# A nanobody at the surface of NifX

The target is the nitrogenase iron-molybdenum cofactor biosynthesis protein NifX from Methanothermobacter.

Target sequence: MMVIHVIRIAVASDDGRYVNRHFADADAFIVFERIDNEIKFSEIRKLDGGKIEKHDDRWRRVLDLIDDCEIVICRRIGEKPLEEAKRRGVIVFESDDGIAAAILKSLTELNISCRV

Starting nanobody, numbered sequentially along the chain: QVQLQESGGGLVQAGGSLRLSCTTSGFTNNIVVLSWFRQAPGEEREFVGAIDFDPDTIDYADSVKGRFTISRDNAKNTFYLQMNSLKTEDTAVYYCARLDRLGVGLWRHVWGQGTQVTVSS

Modelled complex:
Amino acid sequence: MMVIHVIRIAVASDDGRYVNRHFADADAFIVFERIDNEIKFSEIRKLDGGKIEKHDDRWRRVLDLIDDCEIVICRRIGEKPLEEAKRRGVIVFESDDGIAAAILKSLTELNISCRV
Amino acid sequence: QVQLQESGGGLVQAGGSLRLSCTTSGFTNNIVVLSWFRQAPGEEREFVGAIDFDPDTIDYADSVKGRFTISRDNAKNTFYLQMNSLKTEDTAVYYCARLDRLGVGLWRHVWGQGTQVTVSS
Repeated sequence: MMVIHVIRIAVASDDGRYVNRHFADADAFIVFERIDNEIKFSEIRKLDGGKIEKHDDRWRRVLDLIDDCEIVICRRIGEKPLEEAKRRGVIVFESDDGIAAAILKSLTELNISCRV
Repeated sequence: QVQLQESGGGLVQAGGSLRLSCTTSGFTNNIVVLSWFRQAPGEEREFVGAIDFDPDTIDYADSVKGRFTISRDNAKNTFYLQMNSLKTEDTAVYYCARLDRLGVGLWRHVWGQGTQVTVSS
């Protein structure tokens, strides 16, 4: 039986071209899926414009939004959210590249695309 | 169909220079990224540098900045890696890769077969 591993990659971008948002400030993430040697757009996830403003840990809400992704690509991330992402097994890749280049670099650094 | 062929590898003394070429075939109007990676024996594949065609930028790994230069010749469908001030830790198989746009929100990556670079002390 062949098990197909889908790699989900969340990208902090507000223009669909560049990685241009800080992790905690991003309002939306573009989610891609990598299967074999193909990378495909999956969905856009938007932060709930919500009710839970009291604890002011916006980065926790952001991380909850994308914590099923193996890779999160953003312009910058703070120390606290980075530590929590690591605890959850989410790998954060900081970049200001175009989205395609950033995804390729992140997959290579995780040694995921090299398992072929 | 799509093929990448690296050439220009070989044995070179530390401090020396070498120029790698990557010639690509097949459809070329859909390429979004051309890149160089390397893999030393027993190690994981490492990013070296890339040309991104949209938004048309060039980027390098920190370990090679100032020593390596990427360029291209669109007329020849050829992509170059000029390696200067070579060190023994640059010893690796060097791969070029292309990332092709297949459709809206759909990409495919293709790797070359690699060329060996050996830097002796």

Every structure and binding verdict here comes from computation, not experiment.

## The binding loops and the strand around NifX Ile39

The first candidate puts lysine in place of Leu102, a CDR3 residue that grazes target Glu38. This yields a binder predicted to grip just as firmly as the starting design, which remains the baseline, the best design so far. Lys102 forms a salt bridge with Glu38, but the cost of shedding water may offset the attraction.

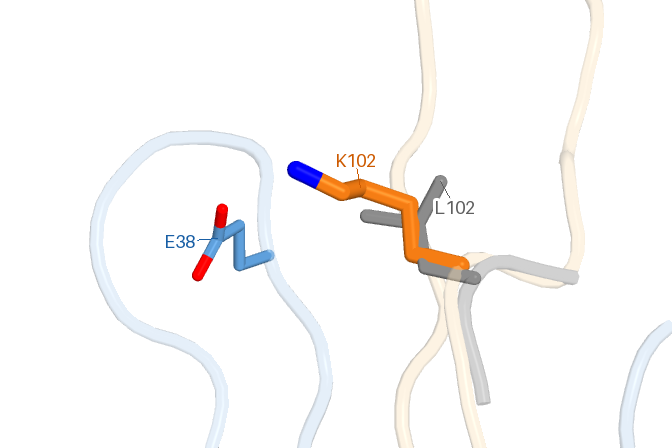
Lysine in place of Leu102 beside target Glu38, with the old side chain gray, the new one orange and the target blue. These views use one predicted model apiece and draw its polar contacts as dashes; some don't hold up in repeat predictions, and the text doesn't count them.

Next come phenylalanine in place of Trp107 and glutamine in place of His109, both in CDR3. Trp107 lies against target Phe32, Ile39, Ile99, Ala100 and Ile103, and pairs backbones with Ile39. His109 touches target Asn37 and Ile39, and pairs backbones with Asn37. This variant is predicted to be a weaker binder than the baseline. It cannot be docked reliably, and neither substitution can be blamed alone.

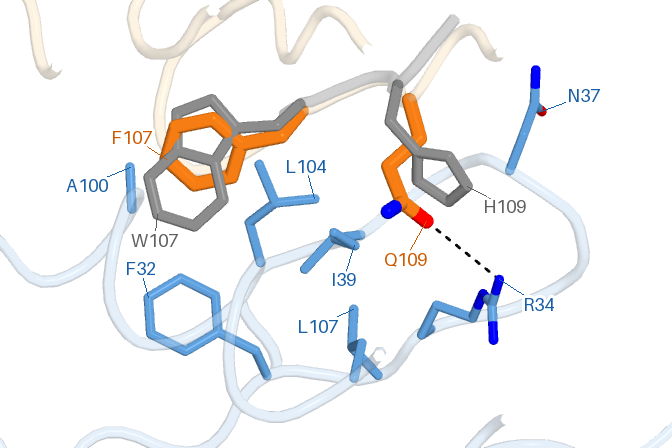
Phenylalanine in place of Trp107 and glutamine in place of His109, near target Phe32, Asn37 and Ile39.

Tyrosine in place of Val32 changes a CDR1 residue that just reaches Ala100 on the target helix. Per the model, binding falls far below the baseline. No trustworthy arrangement emerges, so crowding by the large ring is only a guess.

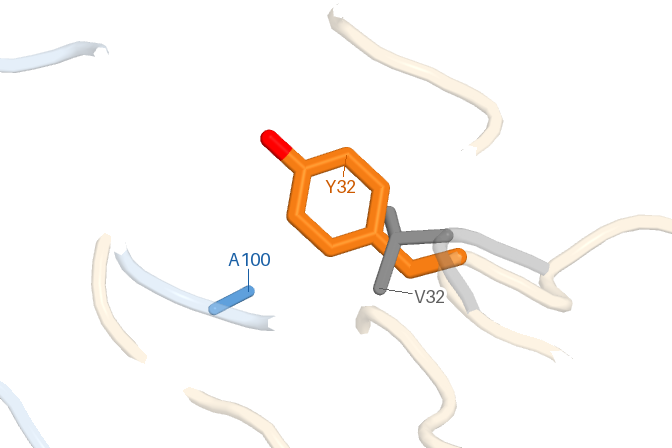
Tyrosine in place of Val32, beside target Ala100.

Serine in place of Asp54, in CDR2, accompanies lysine in place of Arg108, in CDR3. Asp54 forms a salt bridge with target Arg17, while Arg108 forms one with target Glu38 and touches Asn37. The pair yields a binder expected to grip less firmly than the baseline. Its placement is uncertain, leaving no contacts to explain why.

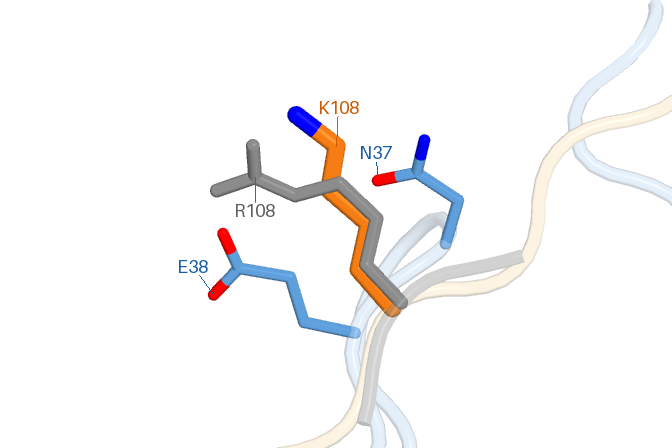
Lysine in place of Arg108, beside target Asn37 and Glu38.

Isoleucine in place of Trp107 alters the residue spanning the target's strands and helix, from Phe32 to Ile103. This variant is by far a weaker predicted binder than the baseline, and has no dependable docked structure. Isoleucine is hydrophobic too, so the position probably needs the breadth of tryptophan's rings.

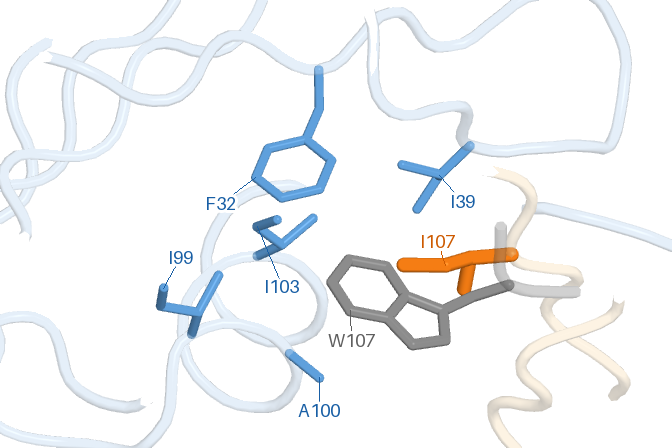
Isoleucine in place of Trp107, among target Phe32, Ile39, Ile99, Ala100 and Ile103.

Isoleucine in place of His109 changes the side chain resting on target Asn37 and Ile39. Modelled binding moves sharply upward, and this candidate becomes the baseline. Ile109 keeps both contacts and the backbone pairing, gives up another hydrogen bond to Asn37, and reaches target Leu104. An aliphatic side chain likely suits this largely nonpolar patch better than a polar ring.

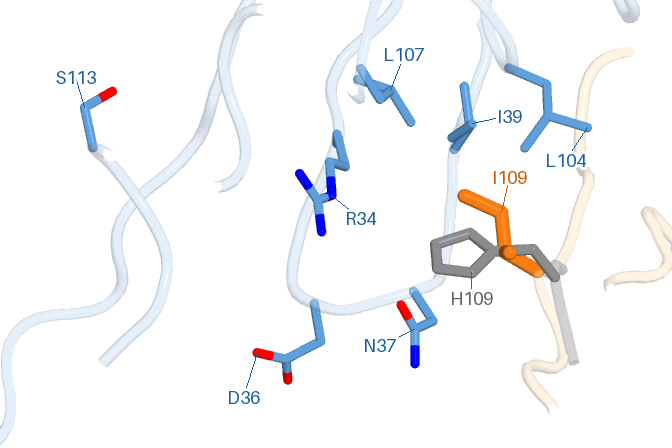
Isoleucine in place of His109, near target Asn37, Ile39 and Leu104.

## NifX Arg17, Glu38 and the helix face

Glutamate goes in place of both Asp54 and Asp100. The former makes a salt bridge with target Arg17; the latter, in CDR3, has no lasting target contact. The resulting binder is predicted to hold about as firmly as the baseline, which stands. Glu54 preserves the bridge, as its charge would suggest. Elsewhere, Arg108 loses its bridge to target Glu38 without an evident net cost.

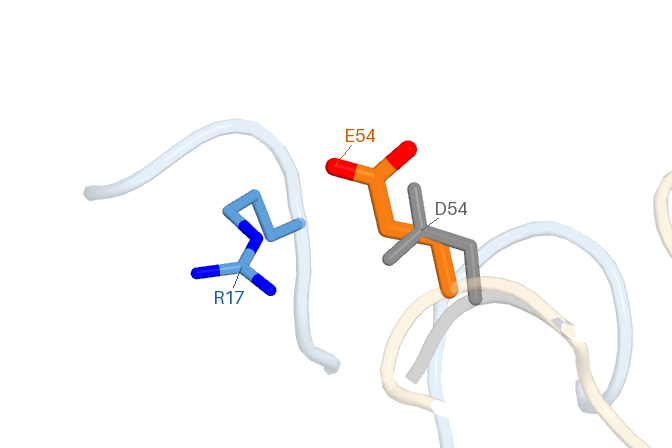
Glutamate in place of Asp54, beside target Arg17.

Leucine goes in place of both Val32, which skims target Ala100, and Arg108, which pairs with target Glu38. The variant is computed to be neither stronger nor weaker, so the baseline stays. Leu32 settles against target Ala100 and Leu108 against target Asn37. Either the lost salt bridge matters little or the added packing compensates.

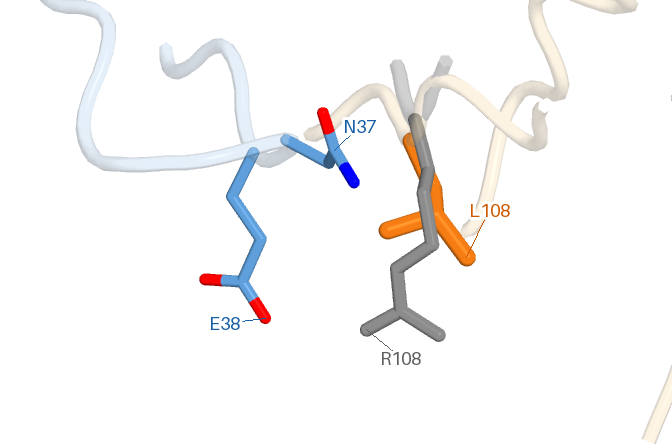
Leucine in place of Arg108, beside target Asn37 and Glu38.

Lysine in place of Ser35 lengthens a CDR1 residue that brushes target Leu104. Per the model, binding drops steeply from the baseline. Lys35 meets target Leu104 and Lys105, while the nanobody's framework Phe37 loses contact with Leu104. Pressing a positive charge against a hydrophobic residue and another lysine plausibly outweighs the contacts gained elsewhere.

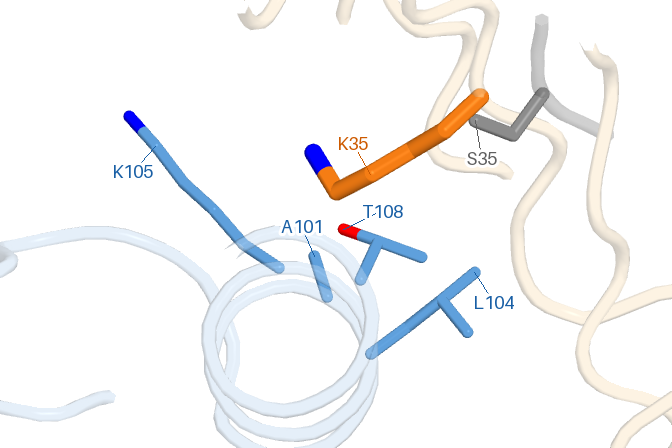
Lysine in place of Ser35, facing target Ala101, Leu104, Lys105 and Thr108.

Serine in place of Asp54, the partner of target Arg17, now comes with glutamate in place of Gly105, a CDR3 residue that pairs backbones with target Phe41. These yield a binder predicted to grip less firmly than the baseline. Glu105 keeps the pairing and leans on Phe41, but Ser54 makes no steady contact. The missing bridge or the new charge beside an aromatic ring could be responsible.

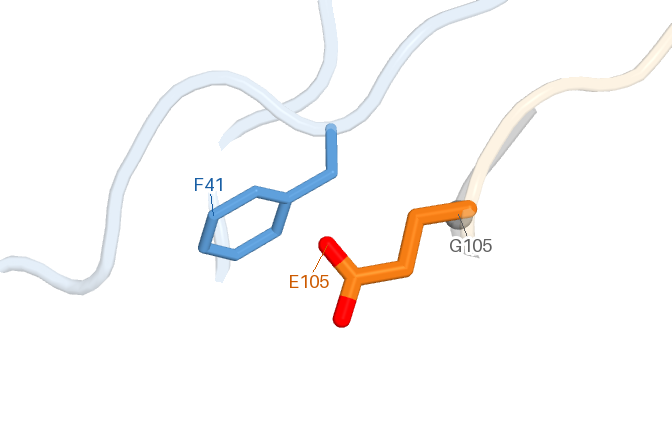
Glutamate in place of Gly105, beside target Phe41.

Another candidate carries serine in place of Asp52 in CDR2 and phenylalanine in place of Leu99 in CDR3. Asp52 lightly touches target Gly98 and Ala101, and Leu99 rests on target Ala100. Against the baseline, this is the weaker predicted binder. Ser52 still grazes Ala101, and Phe99 adds target Ile39, so the contacts do not explain the decline.

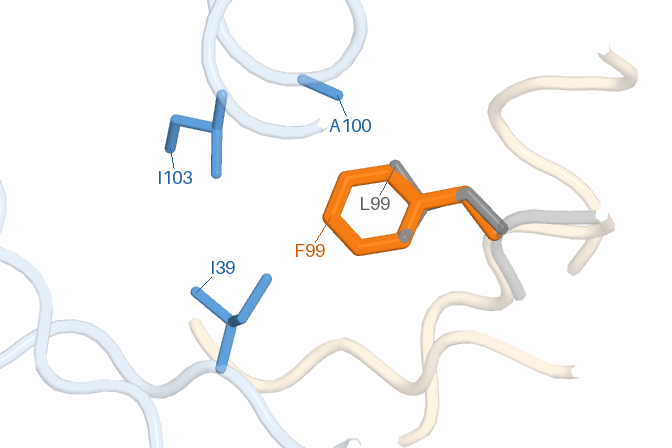
Phenylalanine in place of Leu99, near target Ile39, Ala100 and Ile103.

## NifX Asn37 to Phe41 and the neighboring loops

Valine in place of Pro55, which touches target Tyr18 from CDR2, joins phenylalanine in place of Gly105, the backbone partner of target Phe41. Computed binding moves upward, and both substitutions enter the baseline. Val55 touches target Tyr18 and Gly98. Phe105 retains the pairing and covers target Gly16, Ile30, Phe32 and Phe41. Burying that hydrophobic patch is a plausible benefit, although the two effects cannot be separated.

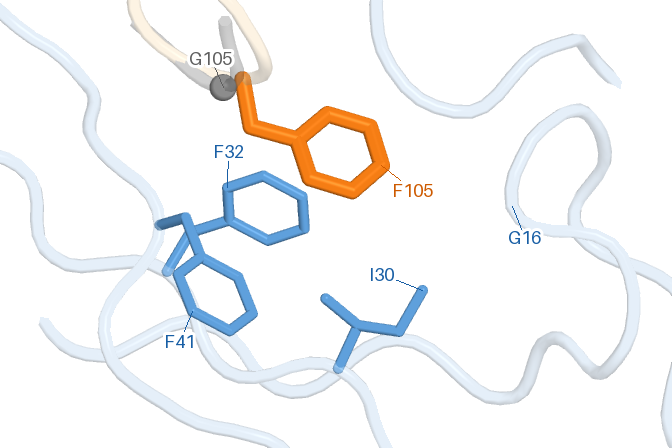
Phenylalanine in place of Gly105, among target Gly16, Ile30, Phe32 and Phe41.

Histidine in place of Leu106 changes a CDR3 residue lying against target Lys40. It yields a binder expected to grip more firmly than the baseline, and is carried forward. His106 keeps that contact and hydrogen-bonds to target Glu38, which the nanobody's Leu102 now also rests against. A polar ring seems to fit this charged side of the strand.

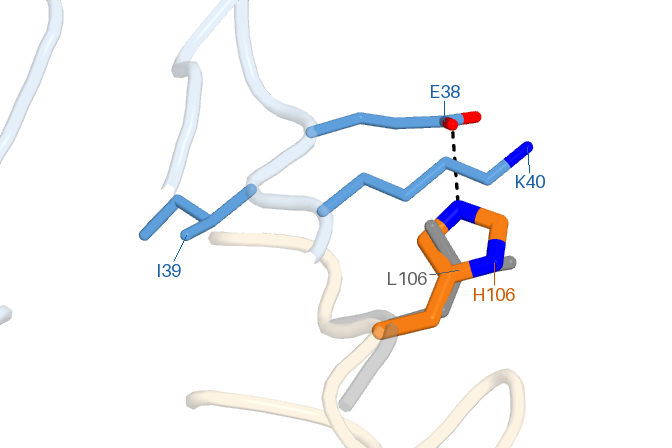
Histidine in place of Leu106, beside target Glu38, Ile39 and Lys40.

Tyrosine in place of Phe105 adds a hydroxyl to the ring covering target Gly16, Ile30, Phe32 and Phe41. The variant is predicted to be neither stronger nor weaker, and the baseline keeps phenylalanine. Tyr105 hydrogen-bonds to the Gly16 backbone but loses Ile30, perhaps an even exchange.

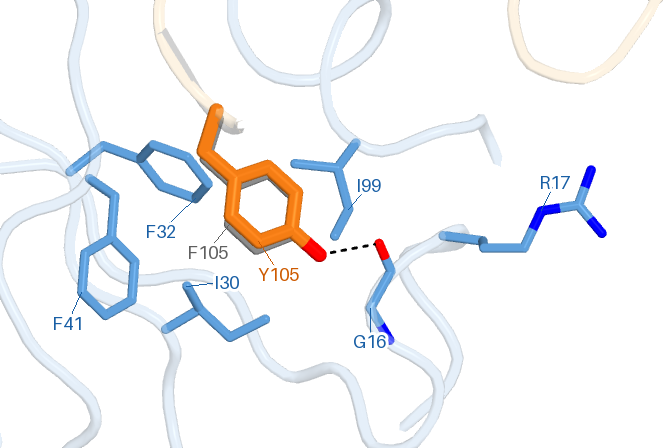
Tyrosine in place of Phe105, near target Gly16, Ile30, Phe32 and Phe41.

Valine in place of Trp107 comes with glutamine in place of Ile109. Here Trp107 contacts target Phe32, Ile39, Ala100 and Ile103, while Ile109 contacts target Arg34, Asn37 and Ile39. Modelled binding falls far below the baseline. Both backbone pairings survive, but Val107 reaches only Ile39, Gln109 touches Asn37 and Leu104, and Phe105 slips off target Gly16 and Ile30. Lost hydrophobic coverage is the likely cause, with each substitution's share unknown.

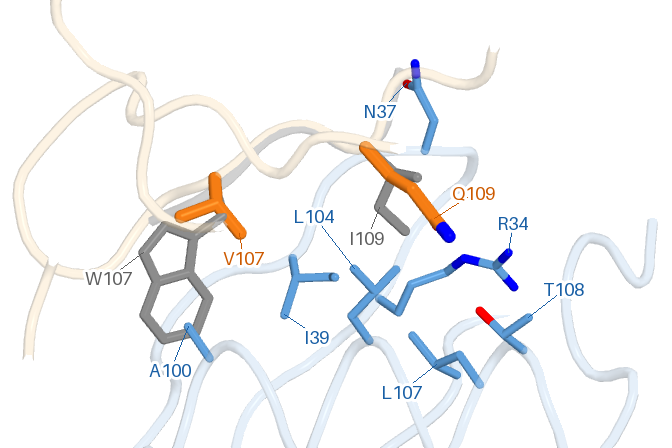
Valine in place of Trp107 and glutamine in place of Ile109, near target Asn37, Ile39, Ala100 and Leu104.

Threonine in place of Asp54 alters a residue whose link to target Arg17 is now a backbone hydrogen bond. The binder is predicted to grip about as firmly, leaving the baseline unchanged. Thr54 only brushes target Arg17 and Ala100, while neighboring Val55 gains contact with Arg17 and may compensate.

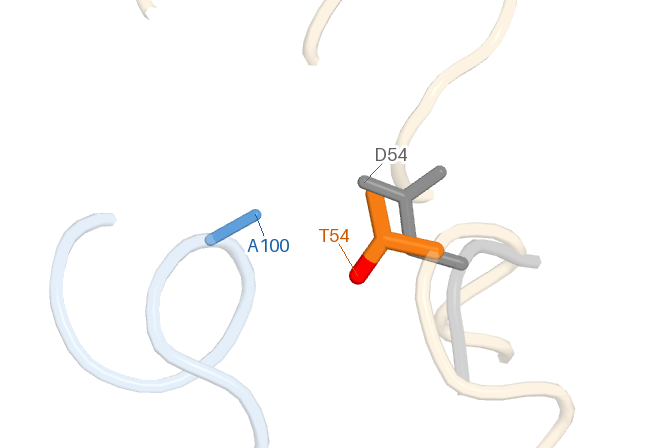
Threonine in place of Asp54, near target Ala100.

Lysine in place of Arg108, the salt-bridge partner of target Glu38, accompanies leucine in place of Ile109, which touches target Arg34, Asn37 and Ile39. This variant is computed to be neither stronger nor weaker, and the baseline holds. Lys108 merely grazes Asn37, while Leu109 keeps the backbone pairing and shifts onto target Leu104. Aliphatic character at 109 may matter more than exact shape.

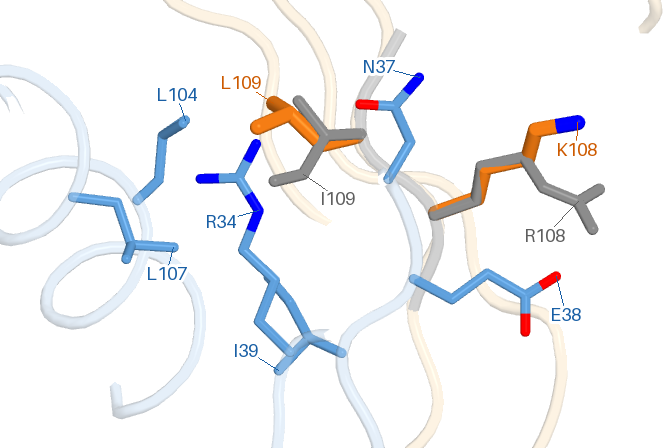
Lysine in place of Arg108 and leucine in place of Ile109, near target Asn37, Glu38, Ile39 and Leu104.

## The interface as a whole

The best design has valine in place of Pro55, phenylalanine in place of Gly105, histidine in place of Leu106 and isoleucine in place of His109. It is predicted to bind far more strongly than the start, with a confidently modelled interface.

Its sequence: QVQLQESGGGLVQAGGSLRLSCTTSGFTNNIVVLSWFRQAPGEEREFVGAIDFDVDTIDYADSVKGRFTISRDNAKNTFYLQMNSLKTEDTAVYYCARLDRLGVFHWRIVWGQGTQVTVSS

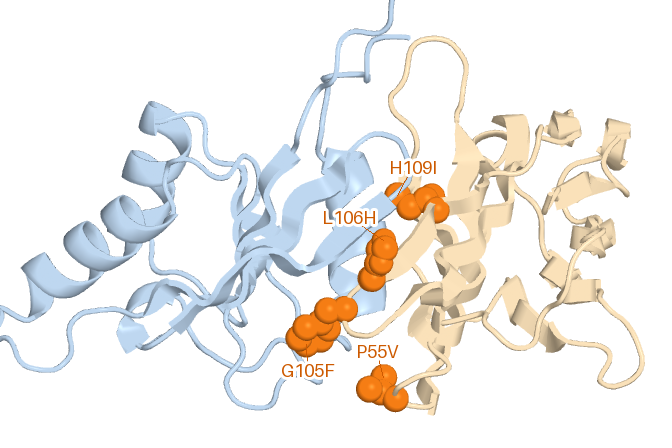
The whole complex, with NifX pale blue, the nanobody pale orange and side chains that differ from the start as orange spheres.

The predictions favor a CDR3 whose positions 105, 107 and 109 pair backbones with target Phe41, Ile39 and Asn37 while covering nearby hydrophobic surface. That means phenylalanine or tyrosine at 105 (tested only alongside Val55), tryptophan at 107, and isoleucine or leucine at 109. Between them, histidine at 106 suits target Glu38 and Lys40. The nanobody's Val33, Phe37, Phe47 and Asp59 engage the helix, though no candidate varies them.

Salt bridges from nanobody positions 102 and 108 to target Glu38 appear optional. The predictions argue against shrinking Trp107, or placing tyrosine at 32 or lysine at 35, both facing the helix. Serine at 52 or 54, phenylalanine at 99, glutamate at 105 and glutamine at 109 also warrant caution, although each is seen only alongside another substitution.